Interviewer: An aspartate sits in a target strand, just after a glutamate and just before a valine. What protein is this, and what faces it?

Designer: It is elongation factor 1-beta from a Thermoplasmatota archaeon, possibly just one domain, and the binder is a nanobody. Every structure and outcome here is computed, and none comes from a binding measurement.

Interviewer: The target sequence is: MSEVMMVYKVMPDGTESDLDHIKREIKKTVEKHGTFKGSSEEKVAFGLKAIVAKLVVPDEGGIVDKIEEELKGIEEVQSVSAEDVTLID

The starting nanobody, numbered sequentially rather than by an antibody scheme, is: QVQLVESGGGSVQPGESLRLSCQASGRNYRIFNMAWYRQAPGKQRELVARISLSGSADYGDSAWGRFTISRDNTRNTVYLQMTSLNVEDTAVYYCNGLARNSGEPSRLRNYWGRGTQVTVSS

Folding the sequences together gives this model.
């Protein structure tokens, strides 16, 4: 069984976005596919914080792109980017 | 599908430097983490350095302090700057990339270059 560890950076719409709500939605989204390992906040500039989320999911066809699109669908999310994708054997 | 092509290998004397490059190319692919491995005659292939999409790097014991991995995501290129080379660095250096093809959804796979020879001798 192959699994993949992923780290995503999630950028909220603005400095007033509800980061705790976004974190909860990220967890829900990830748990549809596998294991949510945690999230943290990262300062990016000018009072703006990004959410960095770590997860482990089965390596299924298109999984990286699928999770990325689902995370982009979360309310108050401006953008999502993969930061690390590692196969776990 | 993705192809990885190394360049920059060659023969040098101990204490000299070399810079290796590896460029990913092809159609309908997405590449993620990249790495350099090496294999000396009679030895197992070993990790030299690994770099994530965001630029976070990890180094194998033999490379620590002397080698630097970096990447240019706009060109899907990874580099290995090698300094203070010694005879034990003589090996074939292989580029590795974790990738998937988007034209036909598939699992993530490790892709390997053909390797480039580095020879360090007096």
């Amino acid at each position: 069984m192959s699994e993949v560890m992923m780290v995503y950076k999630v950028m909220p719409d603005g400095t007033e976005s509800d980061l705790d709500h976004i974190k909860r939605e990220i967890k829900k989204t990830v748990e549809k596919h596998g294991t949510f390992k945690g999230s943290s906040e990262e300062k990016v500039a000018f009072g703006l914080k990004a959410i960095v989320a770590k997860l482990v999911v089965p390596d299924e066809g298109g999984i990286v792109d699928k999770i990325e699109e689902e995370l982009k669908g979360i309310e108050e999310v401006q953008s999502v980017s993969a930061e690390d994708v590692t196969l776990i054997d | 599908q993705v192809q990885l092509v190394e360049s920059g290998g060659g023969s040098v004397q101990p204490g000299e430097s070399l810079r290796l490059s590896c460029q990913a190319s092809g159609r309908n692919y997405r590449i993620f983490n990249m790495a350099w491995y090496r294999q000396a005659p009679g030895k197992q292939r070993e990790l030299v350095a690994r770099i994530s999409l965001s630029g976070s790097a990890d180094y194998g014991d033999s490379a620590w302090g002397r080698f630097t991995i970096s990447r240019d995501n706009t060109r899907n290129t990874v580099y290995l700057q090698m300094t203070s080379l010694n005879v034990e660095d003589t090996a074939v250096y292989y580029c590795n990339g974790l990738a998937r093809n988007s034209g036909e959804p598939s699992r993530l796979r490790n892709y390997w270059g053909r390797g480039t020879q580095v020879t360090v001798s007096s």

How do they meet?

Designer: That aspartate, Asp84, lies in the target strand running from Ala82 to Leu87, which all three binder CDRs touch. CDR1 and CDR3 also reach a target helix carrying Val64, Asp65 and Glu68, and CDR3 meets a loop at Asp59.

Interviewer: What do R30K in CDR1 and S106T in CDR3 do?

Designer: Predicted binding is weaker. The binder's Arg30 forms salt bridges with the target's Asp65 and Glu68, whereas lysine holds neither, perhaps because it lacks arginine's broad, forked tip. Thr106 gains a backbone hydrogen bond with the target's Gly62, but the binder's Leu108 lets go of Asp59.

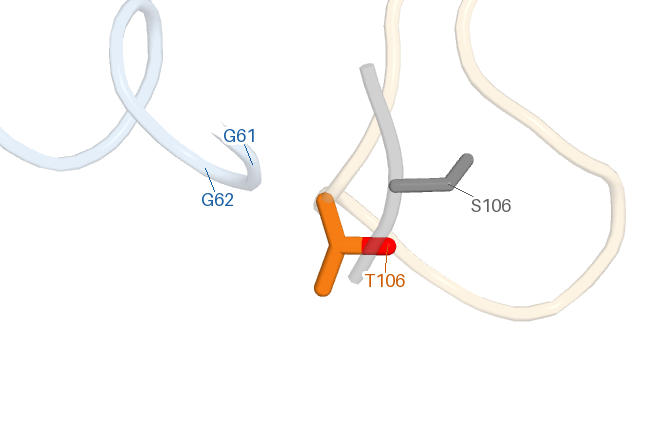
S106T near Gly61 and Gly62, with the old side chain gray, the new one orange and target residues blue. Dashes in these pictures mark polar contacts in a single prediction; the description keeps to bonds found in a majority of the models.

Interviewer: And R30K with S106A?

Designer: Again, predicted affinity falls. Ala106 makes the same backbone bond, and the same links to Asp65, Glu68 and Asp59 disappear. The shared lysine is the likely cause, though it is not isolated.

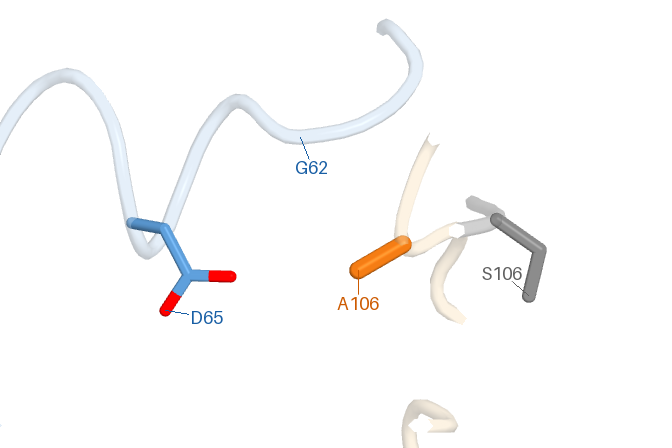
S106A with target Gly62 and Asp65, the old binder laid onto the new pose.

Interviewer: What about R30H with L108Y, in CDR3?

Designer: This mutant is far less likely to bind, by the model. Tyrosine keeps leucine's contacts and adds the target's Met6 and Val85. However, the shorter, mostly neutral histidine loses both salt bridges, and the binder's Asn33 loses its hydrogen bond to Thr86.

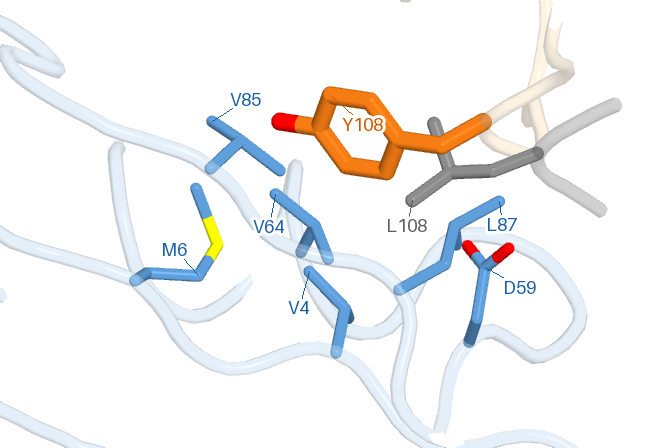
L108Y among target Val4, Met6, Asp59, Val64, Val85 and Leu87.

Interviewer: How do L98F and R100T, both in CDR3, fare?

Designer: Predicted binding weakens. The binder's Leu98 lies against Val85, Thr86 and Leu87 of the target strand, and phenylalanine misses Val85. Threonine, short and uncharged, cannot replace Arg100's salt bridge to Asp65.

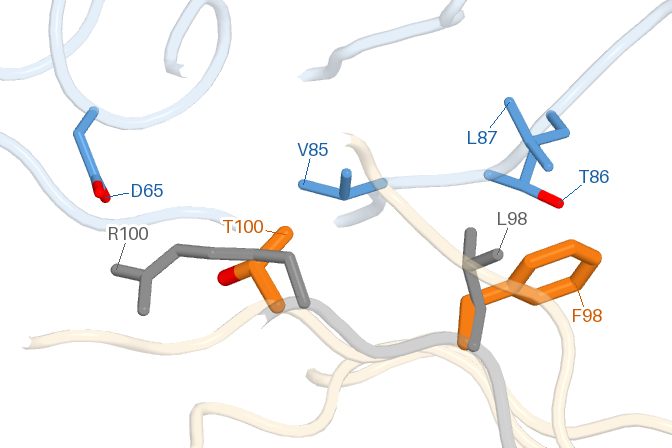
L98F and R100T with target Asp65, Val85, Thr86 and Leu87.

Interviewer: Suppose CDR1 takes R30L and N33D.

Designer: Predicted affinity falls sharply, and no reliable pose emerges. Asn33 normally hydrogen-bonds to the target's Asp84, Thr86 and the Val85 backbone. Aspartate has no side-chain donor and would probably repel Asp84, while leucine removes Arg30's charge.

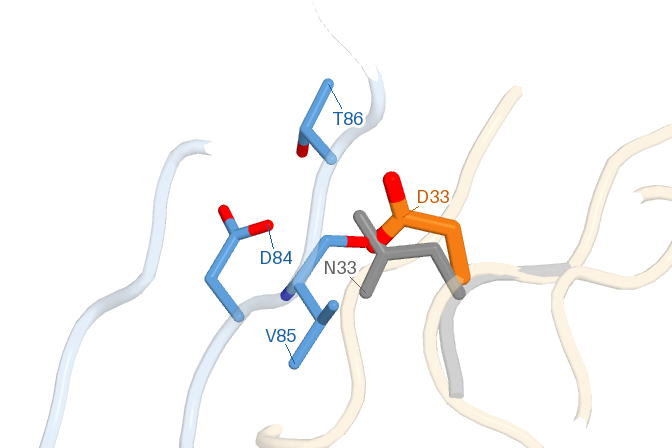
N33D laid onto the earlier pose, beside target Asp84, Val85 and Thr86.

Interviewer: And R30G with L108Y?

Designer: Predicted binding is much weaker, with the placement too uncertain to read contacts. Glycine offers the acidic helix no side chain. Both mutants carrying Tyr108 also lack Arg30, so the tyrosine's own effect is unknown.

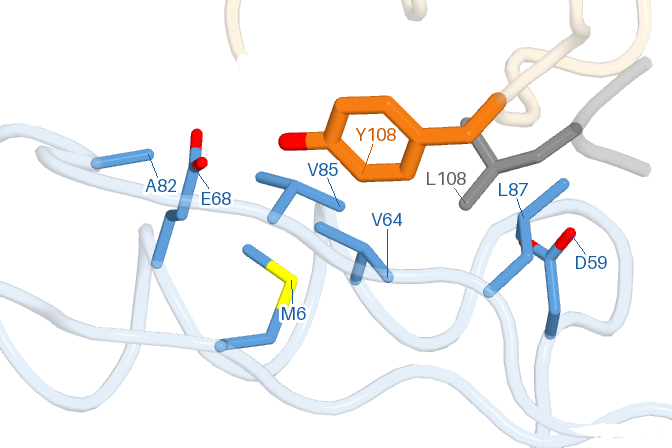
L108Y with target Met6, Asp59, Val64, Glu68, Ala82, Val85 and Leu87.

Interviewer: What happens with M34V in CDR1 and L98E?

Designer: By the model, binding becomes far less likely, and the complex is unresolved. The binder's Met34 has no stable target contact to lose. Glutamate would put a negative charge against the nonpolar Val85 and Leu87, which seems the likelier cause.

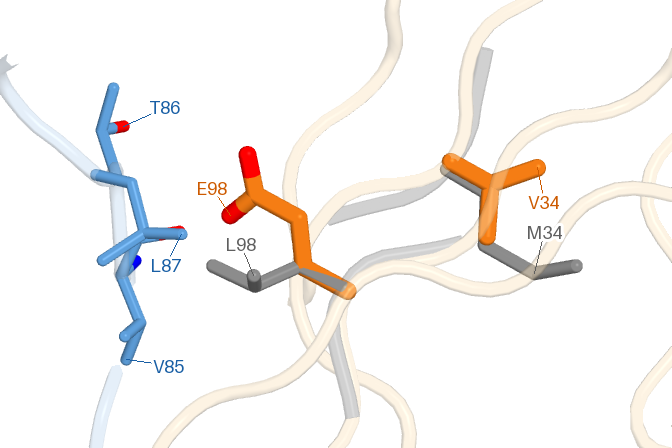
L98E and M34V laid onto the earlier pose, with target Val85, Thr86 and Leu87.

Interviewer: How about S52A in CDR2 and R107P in CDR3?

Designer: Predicted binding is stronger, so both edits carry forward into the best design so far. Ala52 rests against Asp84 as serine does. Pro107 only grazes Asp59, where arginine makes firmer contact, but the binder's Pro105 now meets Gly61. Proline may stiffen the loop helpfully, though neither edit can be credited alone.

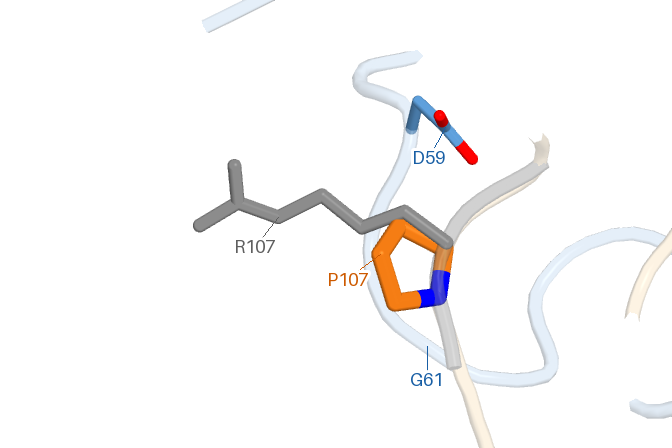
R107P beside target Asp59 and Gly61.

Interviewer: On that design, what do S54Y in CDR2 and L98R do?

Designer: Predicted affinity drops steeply, leaving no dependable pose. The binder's Ser54 pairs backbone to backbone with Glu83, which a bulky ring might disturb. Arginine, like glutamate, brings charge to a nonpolar patch.

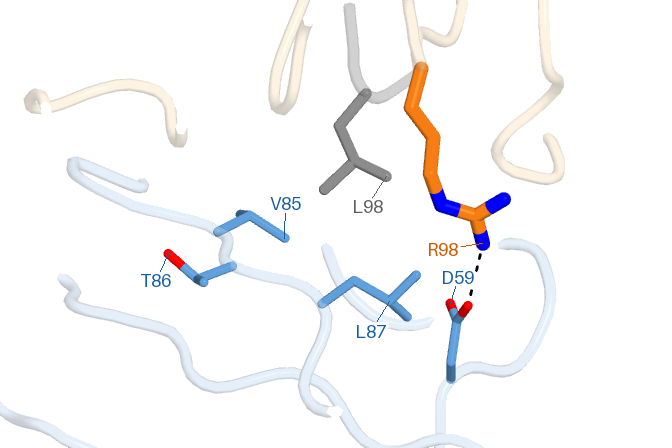
L98R with target Asp59, Val85, Thr86 and Leu87.

Interviewer: And L98I with P107R?

Designer: Predicted binding is weaker than for the best design so far. Isoleucine keeps Leu87 but loses Val85 and Thr86, suggesting that shape matters as well as hydrophobicity. The restored arginine only brushes Asp59 and Gly61, as proline does.

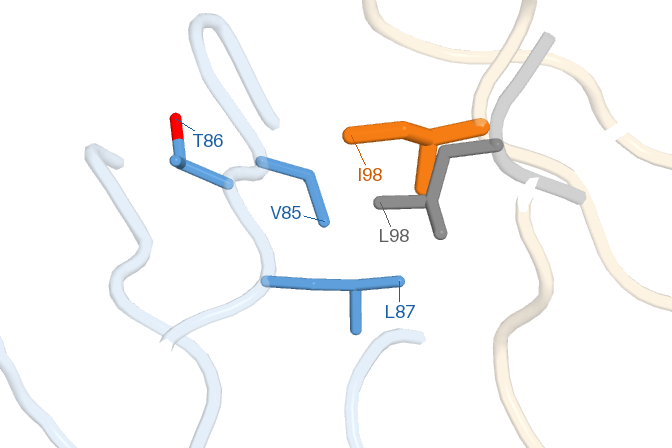
L98I against target Val85, Thr86 and Leu87.

Interviewer: What comes of N33R with S106I?

Designer: The model makes it much less likely to bind. The pose moves, and Arg33 keeps none of asparagine's hydrogen bonds. Its charge complements Asp84, but it is probably too long. Ile106 loses the backbone bond that Ser106 makes with Gly62 in the best design so far.

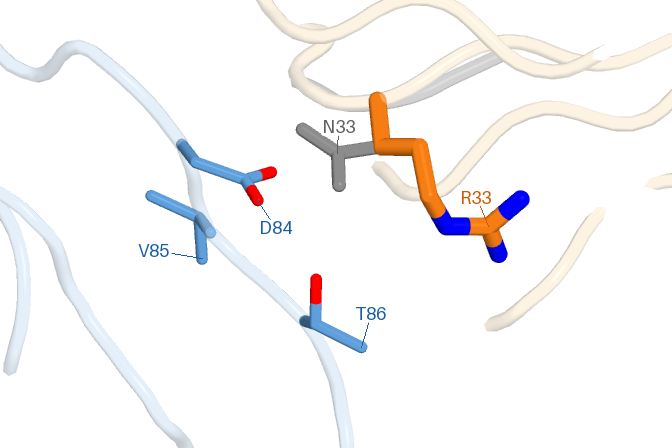
N33R beside target Asp84, Val85 and Thr86.

Interviewer: And N33Q with S106V?

Designer: Predicted affinity is far lower, without a trustworthy pose. Glutamine keeps the amide but adds a carbon, which could misplace it against the strand. Valine may contribute too.

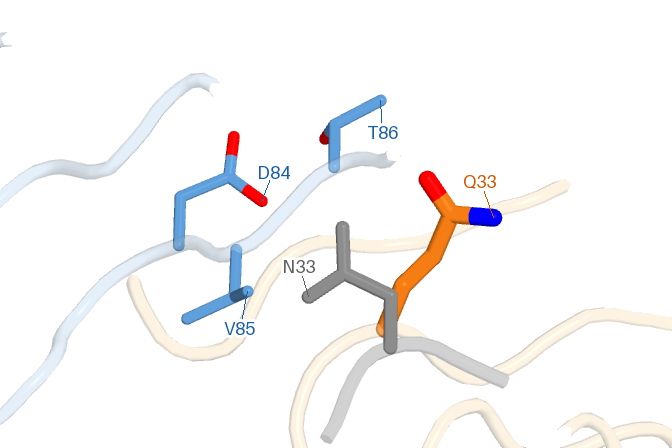
N33Q with target Asp84, Val85 and Thr86.

Interviewer: What if CDR2 takes A52Y and L53T?

Designer: Predicted binding weakens greatly, and the binder finds no convincing position. Tyrosine may crowd Asp84, where alanine and serine both fit. Threonine offers less nonpolar surface than Leu53, which covers the target's Ala82 and Glu83 and pairs with the Glu83 backbone.

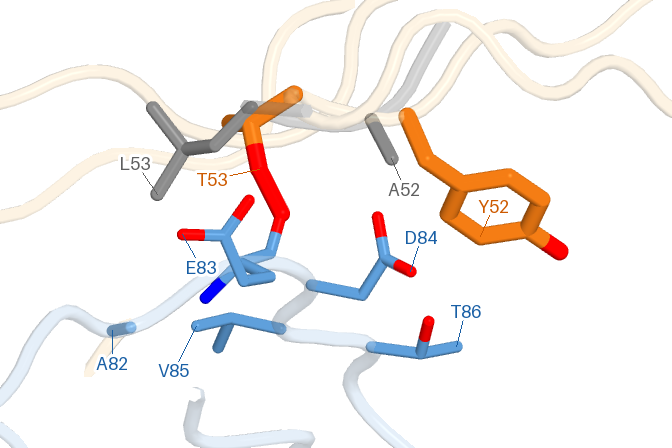
L53T and A52Y along the target strand from Ala82 to Thr86.

Interviewer: How does R30K do alongside S106L?

Designer: Predicted affinity falls a long way. Lysine again misses both salt bridges, Leu106 loses the Gly62 bond, and the binder shifts, taking Leu53 off Ala82. Positive charge alone seems insufficient at position 30.

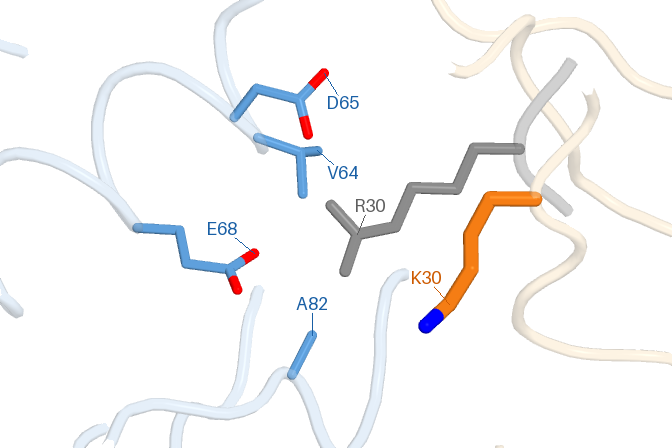
R30K with target Val64, Asp65, Glu68 and Ala82.

Interviewer: And F32Y in CDR1 with L53D?

Designer: It is far less likely to bind, by the model. Phe32 sits on the target's Val64 and Val85; tyrosine leaves Val64 and hydrogen-bonds to Glu68. Asp53 bonds to the Ala82 backbone and loses the Glu83 pairing. In the shifted pose, Arg30 loses Asp65, and Asn33 loses Asp84 and Thr86, which apparently outweighs the new bonds.

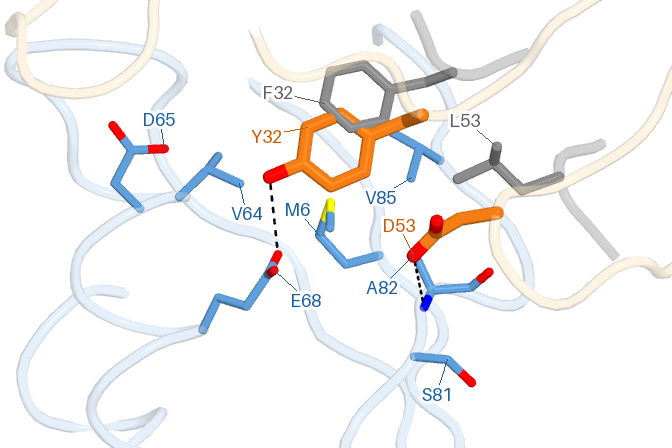
F32Y and L53D with target Met6, Val64, Asp65, Glu68, Ser81, Ala82 and Val85.

Interviewer: What about L98I with R100L?

Designer: Predicted binding is weaker. Isoleucine again touches only Leu87, and Leu100 trades the Asp65 salt bridge for nonpolar contact with Val64, seemingly too little compensation.

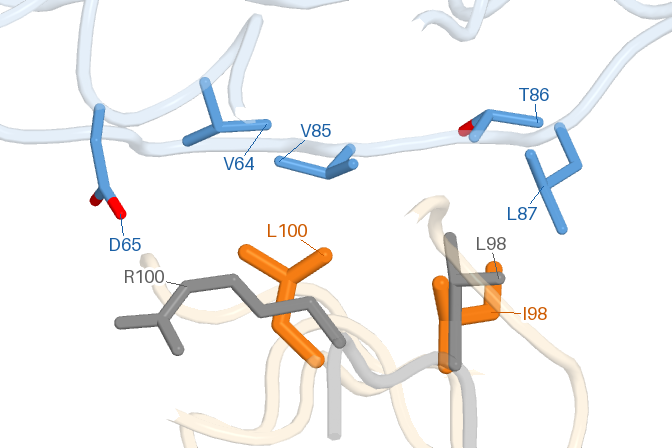
L98I and R100L with target Val64, Asp65, Val85, Thr86 and Leu87.

Interviewer: And L53I with S106Y?

Designer: Predicted affinity rises, and both edits are kept. Ile53 preserves leucine's contacts with Ala82 and Glu83, including the backbone bond. Tyr106 loses the Gly62 bond, and Pro105 leaves Gly61, so the contacts do not explain the gain. Isoleucine's preference for strand geometry might help.

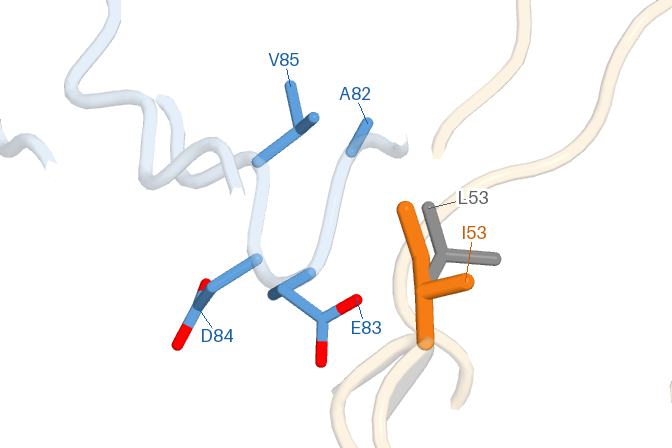
L53I beside target Ala82, Glu83, Asp84 and Val85.

Interviewer: Which design is best overall?

Designer: The one carrying S52A, L53I, S106Y and R107P: QVQLVESGGGSVQPGESLRLSCQASGRNYRIFNMAWYRQAPGKQRELVARIAISGSADYGDSAWGRFTISRDNTRNTVYLQMTSLNVEDTAVYYCNGLARNSGEPYPLRNYWGRGTQVTVSS

Its predicted binding is far stronger than the starting nanobody's, and the interface is modelled confidently. The binder's unedited Arg50 now also forms a salt bridge with Asp84 and a hydrogen bond to Thr86.

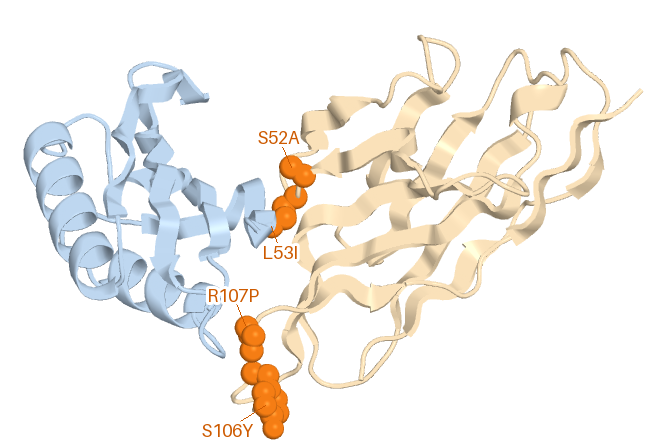
The final complex, target pale blue and binder pale orange, with side chains that differ from the start as orange spheres.

Interviewer: So what does this target want from a binder?

Designer: Edits come in pairs, so single-position preferences are inferences. The predictions favor arginines at binder positions 30 and 100 for the acidic helix, and Asn33's short amide, with Arg50 alongside, for the strand at Asp84 and Thr86. They favor Phe32, Leu98 and Leu108 over the nonpolar surface of the target's Val4, Val64, Val85 and Leu87. In CDR2, they favor a small residue at 52, an aliphatic one at 53, and backbone pairing of 53 and 54 with Glu83. Positions 106 and 107 accept tyrosine and proline despite making little contact. The changes to avoid are replacing Arg30, even with lysine, lengthening or charging Asn33, putting charge at 98, and adding bulk at 52 or 54.